Mutating a minibinder against a DUF4268 domain-containing protein

The target is a DUF4268 domain-containing protein from Bacteroidota.

Target sequence: MNDERKNAEKRLWQSIARVAQDSGKEAGWEYLGYACSQKKIHDLVLKFHQDPRHPGFYGLRIPIGEVGGMKVSMILENQKELVIGIQMEDPEDNTVESGAFDLYRDFCNRLSESGRDWQLDSPGWLAWKTPEVRLNFRAVNNRAFQDIIQGRDNSEALYLITEEVTDLVEEVSELIVNQKVVEYGAVTN

Starting binder: MSRREELRERFERVLERVAERGGATEEDWRELNEIFDEVYDIDGYLFMSLRGRLINALKRIRRAR

The predicted pose of the binder on its target:
């Protein structure tokens, strides 16, 4: 029971880490906004499933790229539901809380045009959403989580979530490339 | 008082206790959990704000040690 749920969540994080690695990104584990070891994440996953009152707030940061002196990362976090977010940091690694500057607004506008259900310009997050296949690590009747538990490495939910993460990494990478072109005055072809 | 104002005020009370005590108890985590669960479906902006506030409070506690 707790072991099944713990192991299913571990499989999710291992699969997301593999997506980052396959995309050439050096992902890092994170808890409450701080980098941490994989061992710490394993302990947090165990604690989260042993204590239904613990809110989680751990996950993986995938650095996507840089533009205009800002770092753009994708964050995947257990907030009881899996959340996918985009965060912008300045060169001193300070998180942009909410921006009134052109680069930040340009990113928000491009994300709003994506056709995805991004929630834009939240404090500390340029954007965030849940996966199309919603995953709730607490809900006993959550179909996606049950599918991951029962299917193990053959879970359709796991495949669809990791496919979406792959697609989002690529989309954000393209947004960064396109923004570089805008900022450097590239020749229209 | 709106529900989001009630939830914000509950959060502030928990955060104050966590700061005064120098850490969150199991009871504090339970109440935070209840607050975040409800806020998540009402106001995503508020959710992210409260998450950031909690992170900053815990950072200050760690640095004071």
């Amino acid at each position: 029971m707790n072991d099944e749920r713990k192991n299913a969540e571990k499989r999710l994080w291992q699969s997301i880490a593999r997506v980052a690695q396959d995309s050439g990104k050096e992902a890092g584990w994170e808890y409450l906004g701080y980098a941490c070891s994989q061992k710490k994440i394993h302990d947090l996953v165990l604690k989260f499933h042993q204590d239904p009152r613990h809110p989680g707030f751990y996950g993986l940061r995938i650095p996507i790229g840089e533009v205009g002196g800002m770092k753009v990362s994708m964050i995947l976090e257990n907030q009881k539901e899996l959340v996918i977010g985009i965060q912008m940091e300045d060169p001193e690694d300070n998180t942009v809380e909410s921006g009134a500057f052109d680069l930040y607004r340009d990113f928000c506008n491009r994300l709003s045009e994506s056709g995805r259900d991004w929630q834009l310009d939240s404090p500390g997050w340029l954007a965030w959403k849940t996966p199309e296949v919603r995953l709730n690590f607490r809900a006993v009747n959550n179909r996606a989580f049950q599918d991951i538990i029962q299917g193990r490495d053959n879970s359709e939910a796991l495949y669809l979530i990791t496919e979406e993460v792959t697609d989002l990494v690529e989309e954000v990478s393209e947004l960064i490339v396109n923004q570089k072109v805008v900022e450097y005055g590239a020749v229209t072809n | 008082m709106s529900r989001r104002e009630e939830l914000r005020e509950r959060f502030e009370r928990v955060l104050e206790r966590v700061a005064e005590r120098g850490g969150a108890t199991e009871e504090d985590w339970r109440e935070l959990n209840e607050i975040f669960d409800e806020v998540y479906d009402i106001d995503g902006y508020l959710f992210m704000s409260l998450r950031g506030r909690l992170i900053n409070a815990l950072k200050r506690i760690r640095r004071a040690r």

Every structure and outcome here is computed, and no binding has been measured.

Candidate 1. The template, meaning the best design so far, is the starting binder. Its F47, on helix 3, rests against target F57 and Q79, while R63 has no stable partner. What does F47L/R63Y do? Prediction: The score is about level, so the template stays. L47 only grazes those two residues and Y63 finds no partner, suggesting that close packing at 47 is not essential.

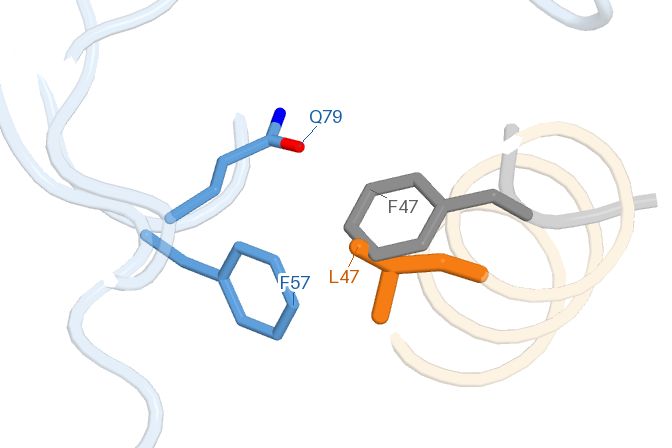
F47L beside target F57 and Q79, with the old side chain gray, the new one orange and target residues blue. Here and below, any dashes link polar atoms that lie close in one sampled model; the text counts only contacts that most of the models share.

Candidate 2. On helix 3, binder R62 lies against target Y34, and L54 has no lasting target contact. How does L54A/R62W compare? Prediction: It is inferior by the score and is set aside. No reliable binding pose emerges. Alanine may weaken the binder's own packing, or tryptophan may fit poorly beside Y34.

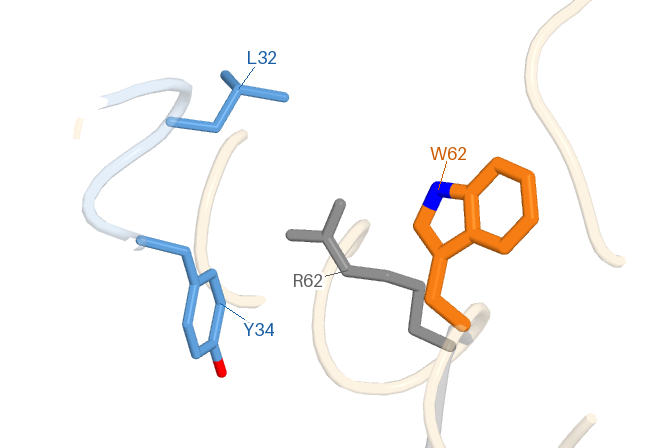
R62W near target L32 and Y34, with the two designs overlaid.

Candidate 3. Binder I55, also on helix 3, touches target L32. What follows from I55L? Prediction: By the score, this candidate is inferior, and isoleucine stays. The pose becomes uncertain, so no contacts explain why such a similar side chain fares worse on this template.

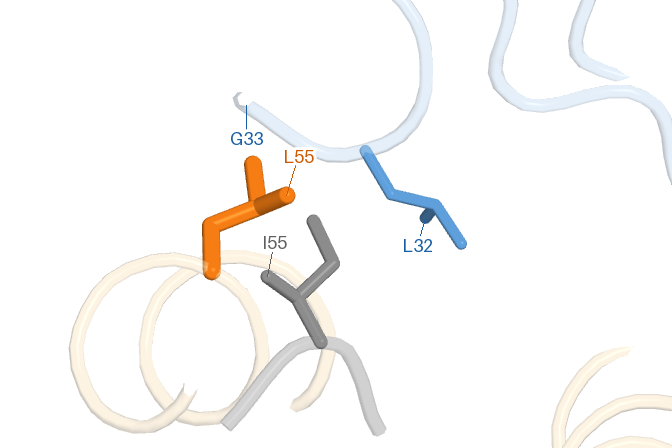
I55L near target L32 and G33.

Candidate 4. Binder N33, on helix 2, meets target P55, while G52, on helix 3, has no steady partner. What happens with N33A/G52H? Prediction: It is far superior by the score and becomes the template. A33 touches target R53. H52 fits against target T95, P123 and G124 and hydrogen-bonds to E97. Histidine plausibly fills space that glycine left empty, and both replacements suit a helix better, but their contributions cannot be separated.

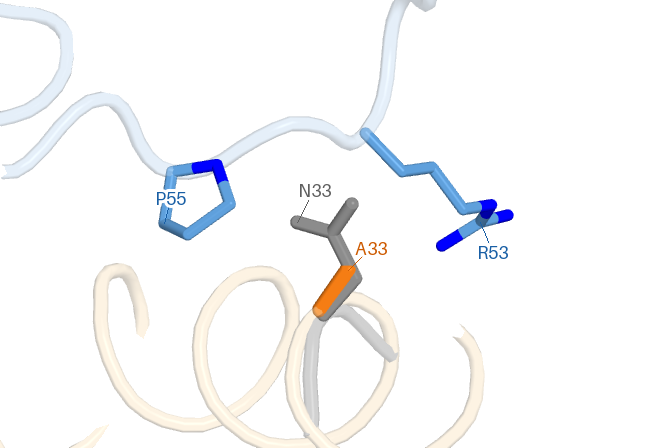
N33A near target R53 and P55, with the two designs overlaid.

Candidate 5. Binder F36, on helix 2, covers target P55 and F57, and L58, on helix 3, meets target L32. How does F36L/L58H fare? Prediction: The score rates it far inferior, and it is dropped. L36 keeps only F57, H58 merely brushes target L32 and Y34, and binder M48 shifts from target Q79 and W128 toward P123. Thinner cover of a nonpolar patch is a likely cause, through either mutation or both.

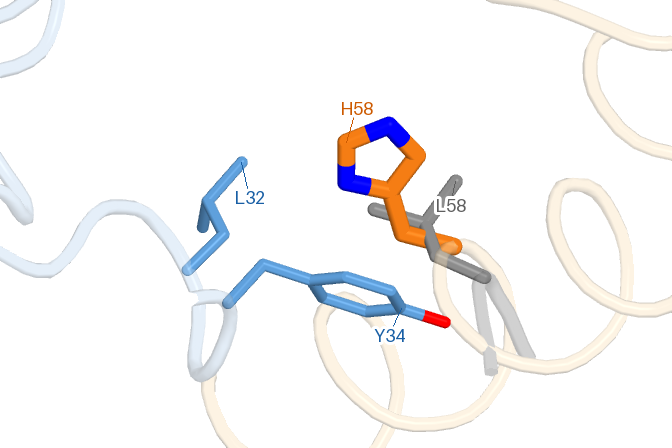
L58H near target L32 and Y34.

Candidate 6. Binder R51, on helix 3, lies against target F57 and W125 and forms a salt bridge with E77. What is the effect of R51W? Prediction: The result is far inferior by the score, with no dependable pose, so arginine stays. A bulky, rigid, uncharged ring probably cannot satisfy E77 while fitting between the target's aromatic residues.

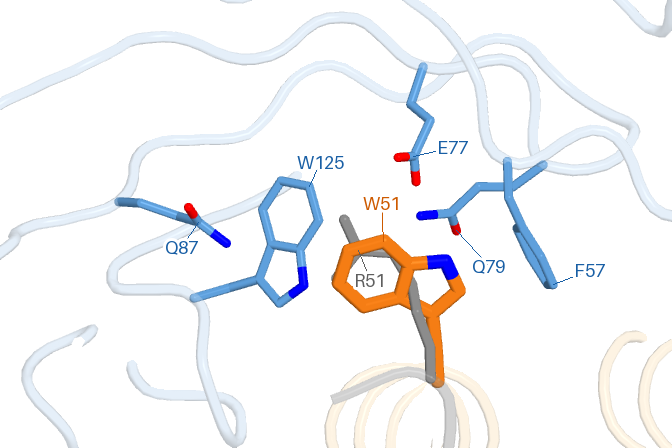
R51W among target F57, E77, Q79 and W125.

Candidate 7. What about R51I, which puts a smaller side chain at that same site by target F57, W125 and E77? Prediction: This too is far inferior by the score and is discarded. Again the pose is unresolved. Bulk alone seems an insufficient explanation, and isoleucine offers E77 no polar partner.

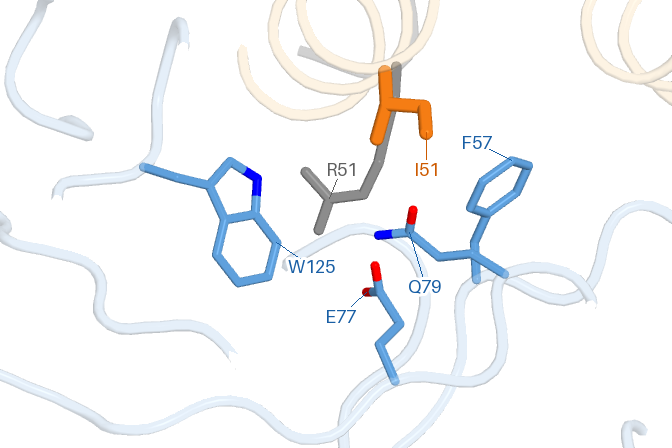
R51I among target F57, E77, Q79 and W125.

Candidate 8. Binder Y40, on helix 2, leans on target K80 and hydrogen-bonds to E81. Where does Y40N stand? Prediction: It is inferior by the score, leaving the template unchanged. N40 holds no stable contact. Binder A33 gains target P55, but M48 loses target Q79 and K59 loses its backbone hydrogen bond with target Y34. Asparagine is probably too short to replace the ring.

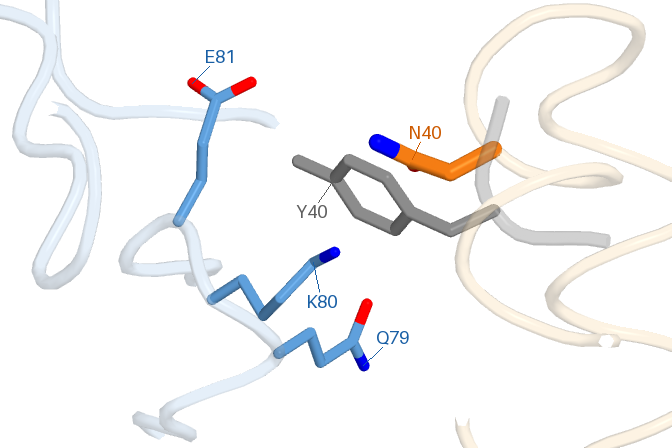
Y40N beside target Q79, K80 and E81.

Candidate 9. Binder L15 sits on helix 1, with no regular target contact. What does L15M do? Prediction: The score hardly moves, and leucine stays. M15 is likewise out of contact, which fits a mild exchange away from the interface, although binder K59 loses its backbone hydrogen bond with target Y34.

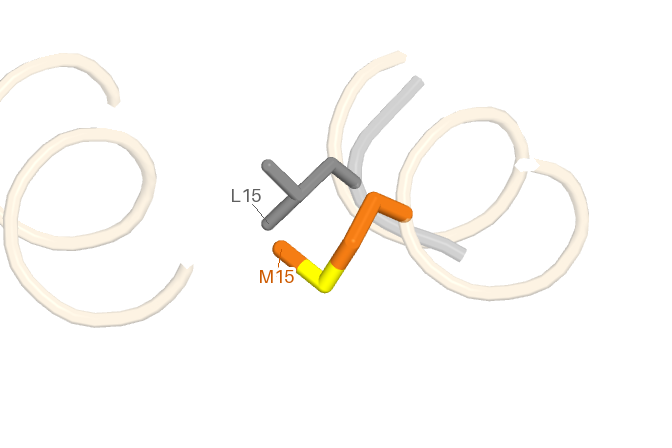
L15M, with no target residue close enough to be drawn.

Candidate 10. Binder Y40 contacts target K80 and E81, and I55 contacts target L32. What comes of Y40H/I55L? Prediction: It is comparable by the score and is not adopted. H40 rests on K80 and E81 without the hydrogen bond, so a smaller ring seems adequate. L55 still meets L32. Given candidate 3, tolerance for leucine appears to depend on the surrounding sequence.

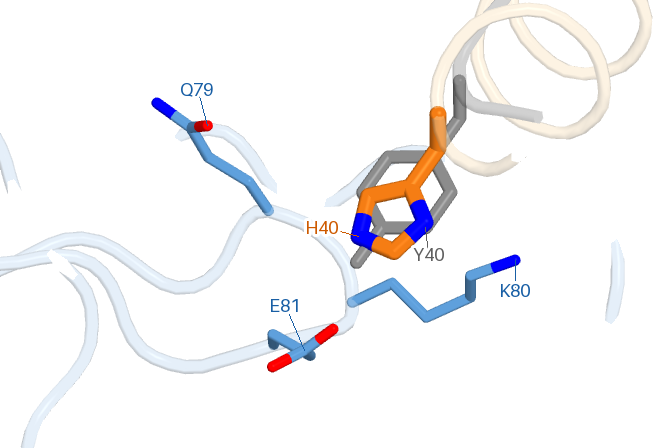
Y40H beside target Q79, K80 and E81.

Candidate 11. Binder W29, on helix 2, touches target L32. How does W29M compare? Prediction: The score finds it superior, making it the new template. M29 lies against target P55 instead. Binder R30 gains a salt bridge with target D51, A33 reaches target P55, and I55 reaches target G33. Flexible methionine may let both helices settle more closely than bulky tryptophan does.

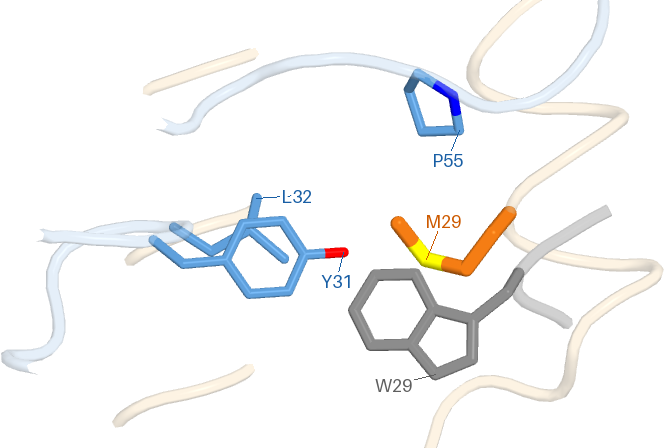
W29M near target Y31, L32 and P55.

Candidate 12. Binder E26, on helix 2, only skims target K47 and H54, while R51 pairs with target E77 beside F57 and W125. What does E26Q/R51M bring? Prediction: It is far inferior by the score and goes no further. No convincing pose forms. Methionine mimics arginine's nonpolar stem but lacks its polar tip, so the earlier replacements make R51M the likelier cause, though E26Q is not tested alone.

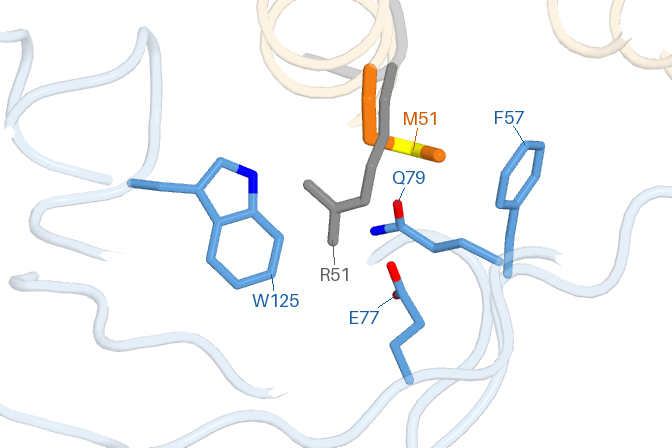
R51M among target F57, E77, Q79 and W125.

Candidate 13. Binder R60, on helix 3, has no consistent target partner. What happens with R60A? Prediction: The score is much the same, and the template stands. A60 makes no steady contact either, and binder E34 stops packing against target R53. The charge at 60 appears dispensable.

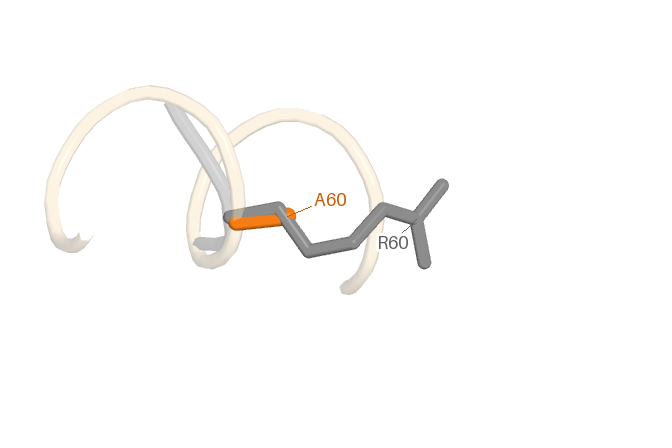
R60A, with no target residue close enough to be drawn.

Candidate 14. Binder E20, on helix 1, lacks a stable target contact, and Y45, on helix 3, rests on target S122 and P123. How does E20R/Y45W fare? Prediction: The score calls it roughly even, so neither mutation is kept. R20 remains unpartnered, and W45 holds only P123. Either aromatic ring seems able to cover that proline.

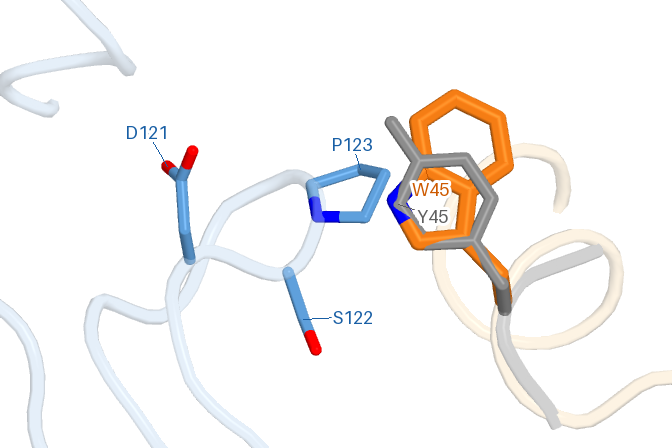
Y45W near target D121, S122 and P123.

Candidate 15. On helix 2, binder R30 forms a salt bridge with target D51 and touches R53, while A33 meets target R53 and P55. What follows from R30M/A33E? Prediction: It is about equal by the score and is passed over. M30 lies on target R53 and H54, and E33 keeps alanine's contacts while adding a salt bridge to target R138. The D51 bridge disappears, as does one between binder E34 and target R53, so gains and losses may cancel.

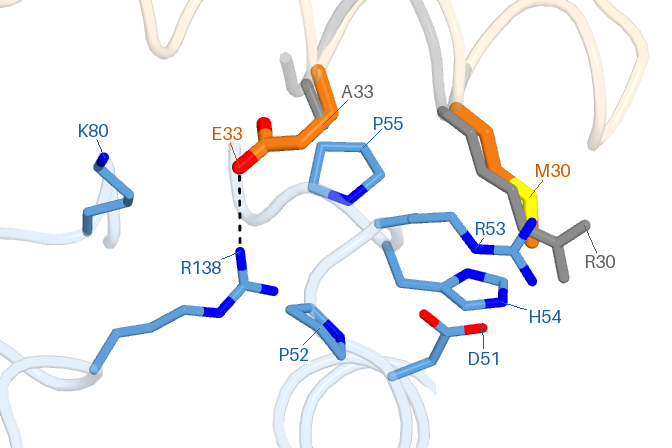
R30M/A33E near target D51, R53, H54, P55 and R138.

Candidate 16. Binder M29 touches target P55, and R51 contacts target F57, W125 and E77. Where does M29F/R51H stand? Prediction: By the score it is on a par with the template, which stays. F29 meets target L32, and binder L54 gains target F57. H51 loses W125 but keeps F57 and hydrogen-bonds to E77. In this pairing, a well-placed polar partner for E77 seems sufficient without a salt bridge.

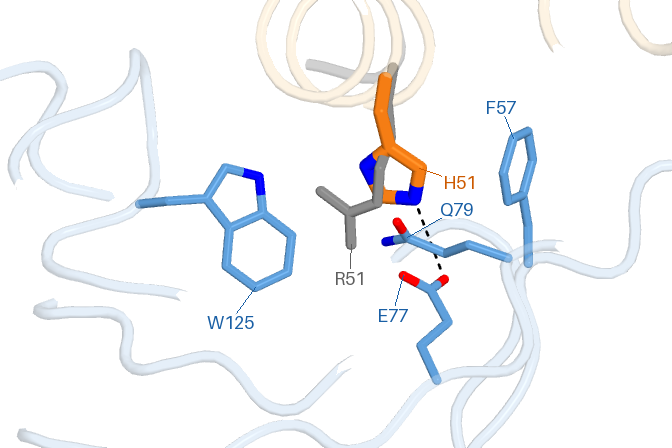
R51H among target F57, E77, Q79 and W125.

Candidate 17. Binder R30 contacts target D51 and R53, while M48, on helix 3, nestles against target Q79, W125 and W128. What is the effect of R30H/M48K? Prediction: This candidate is superior by the score and takes over as the template. H30 keeps only R53. K48 retains both tryptophans, adds target S122 and hydrogen-bonds to Q79. Binder D37 also gains a backbone hydrogen bond with target K80, and Y40 reaches Q79. Lysine's nonpolar stem and charged tip plausibly suit this mixed aromatic and polar site, though neither mutation is tested alone.

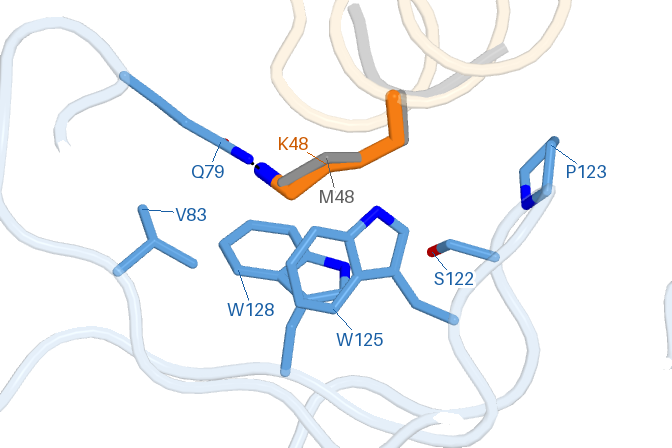
M48K among target Q79, S122, W125 and W128.

Candidate 18. Binder Y40 spans target Q79, K80 and E81, and K59, on helix 3, lies against target Y34, sharing a backbone hydrogen bond. What does Y40L/K59R do? Prediction: The score marks it inferior, and the template is retained. L40 keeps only K80, while R59 leaves Y34 to hydrogen-bond with the backbone of target D93. Binder D37 loses its hydrogen bond with K80, and D41 its salt bridge there. Losing the ring may loosen this loop contact, but K59R could also contribute.

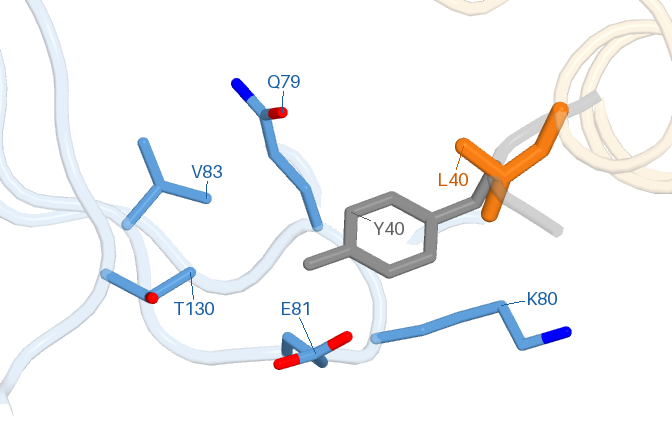
Y40L beside target Q79, K80 and E81.

The best design overall is candidate 17, carrying W29M/R30H/N33A/M48K/G52H. It is far superior to the starting binder by the score, and its predicted interface is confident.

Final binder: MSRREELRERFERVLERVAERGGATEEDMHELAEIFDEVYDIDGYLFKSLRHRLINALKRIRRAR

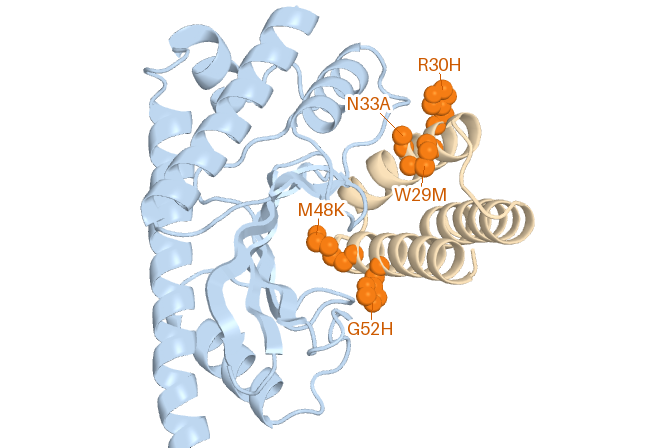
The whole final complex, with the target pale blue, the binder pale orange and side chains that differ from the start as orange spheres.

The predictions favor a binder whose helices 2 and 3 combine nonpolar packing with well-placed polar groups. The clearest demand is at binder position 51, where arginine, or histidine in the one pairing tried, engages target E77 beside F57. Tryptophan, isoleucine and probably methionine are best avoided there. Binder position 40 favors a polar ring, tyrosine or histidine, against target K80 and E81, over asparagine and probably leucine.

With the caution that each arrives alongside another mutation, the predictions also favor binder H52 by target E97 and P123, K48 by target Q79, W125 and W128, and A33 and H30 by target R53. Flexible methionine at binder position 29, near target P55, is preferred to tryptophan. Binder F36 on target F57, and L54, I55 and L58 on target L32, supply nonpolar cover that seems unwise to shrink or make polar, while K59 and R62 hold target Y34. The changes tried at binder positions 15, 20 and 60, away from the interface, offer no predicted gain.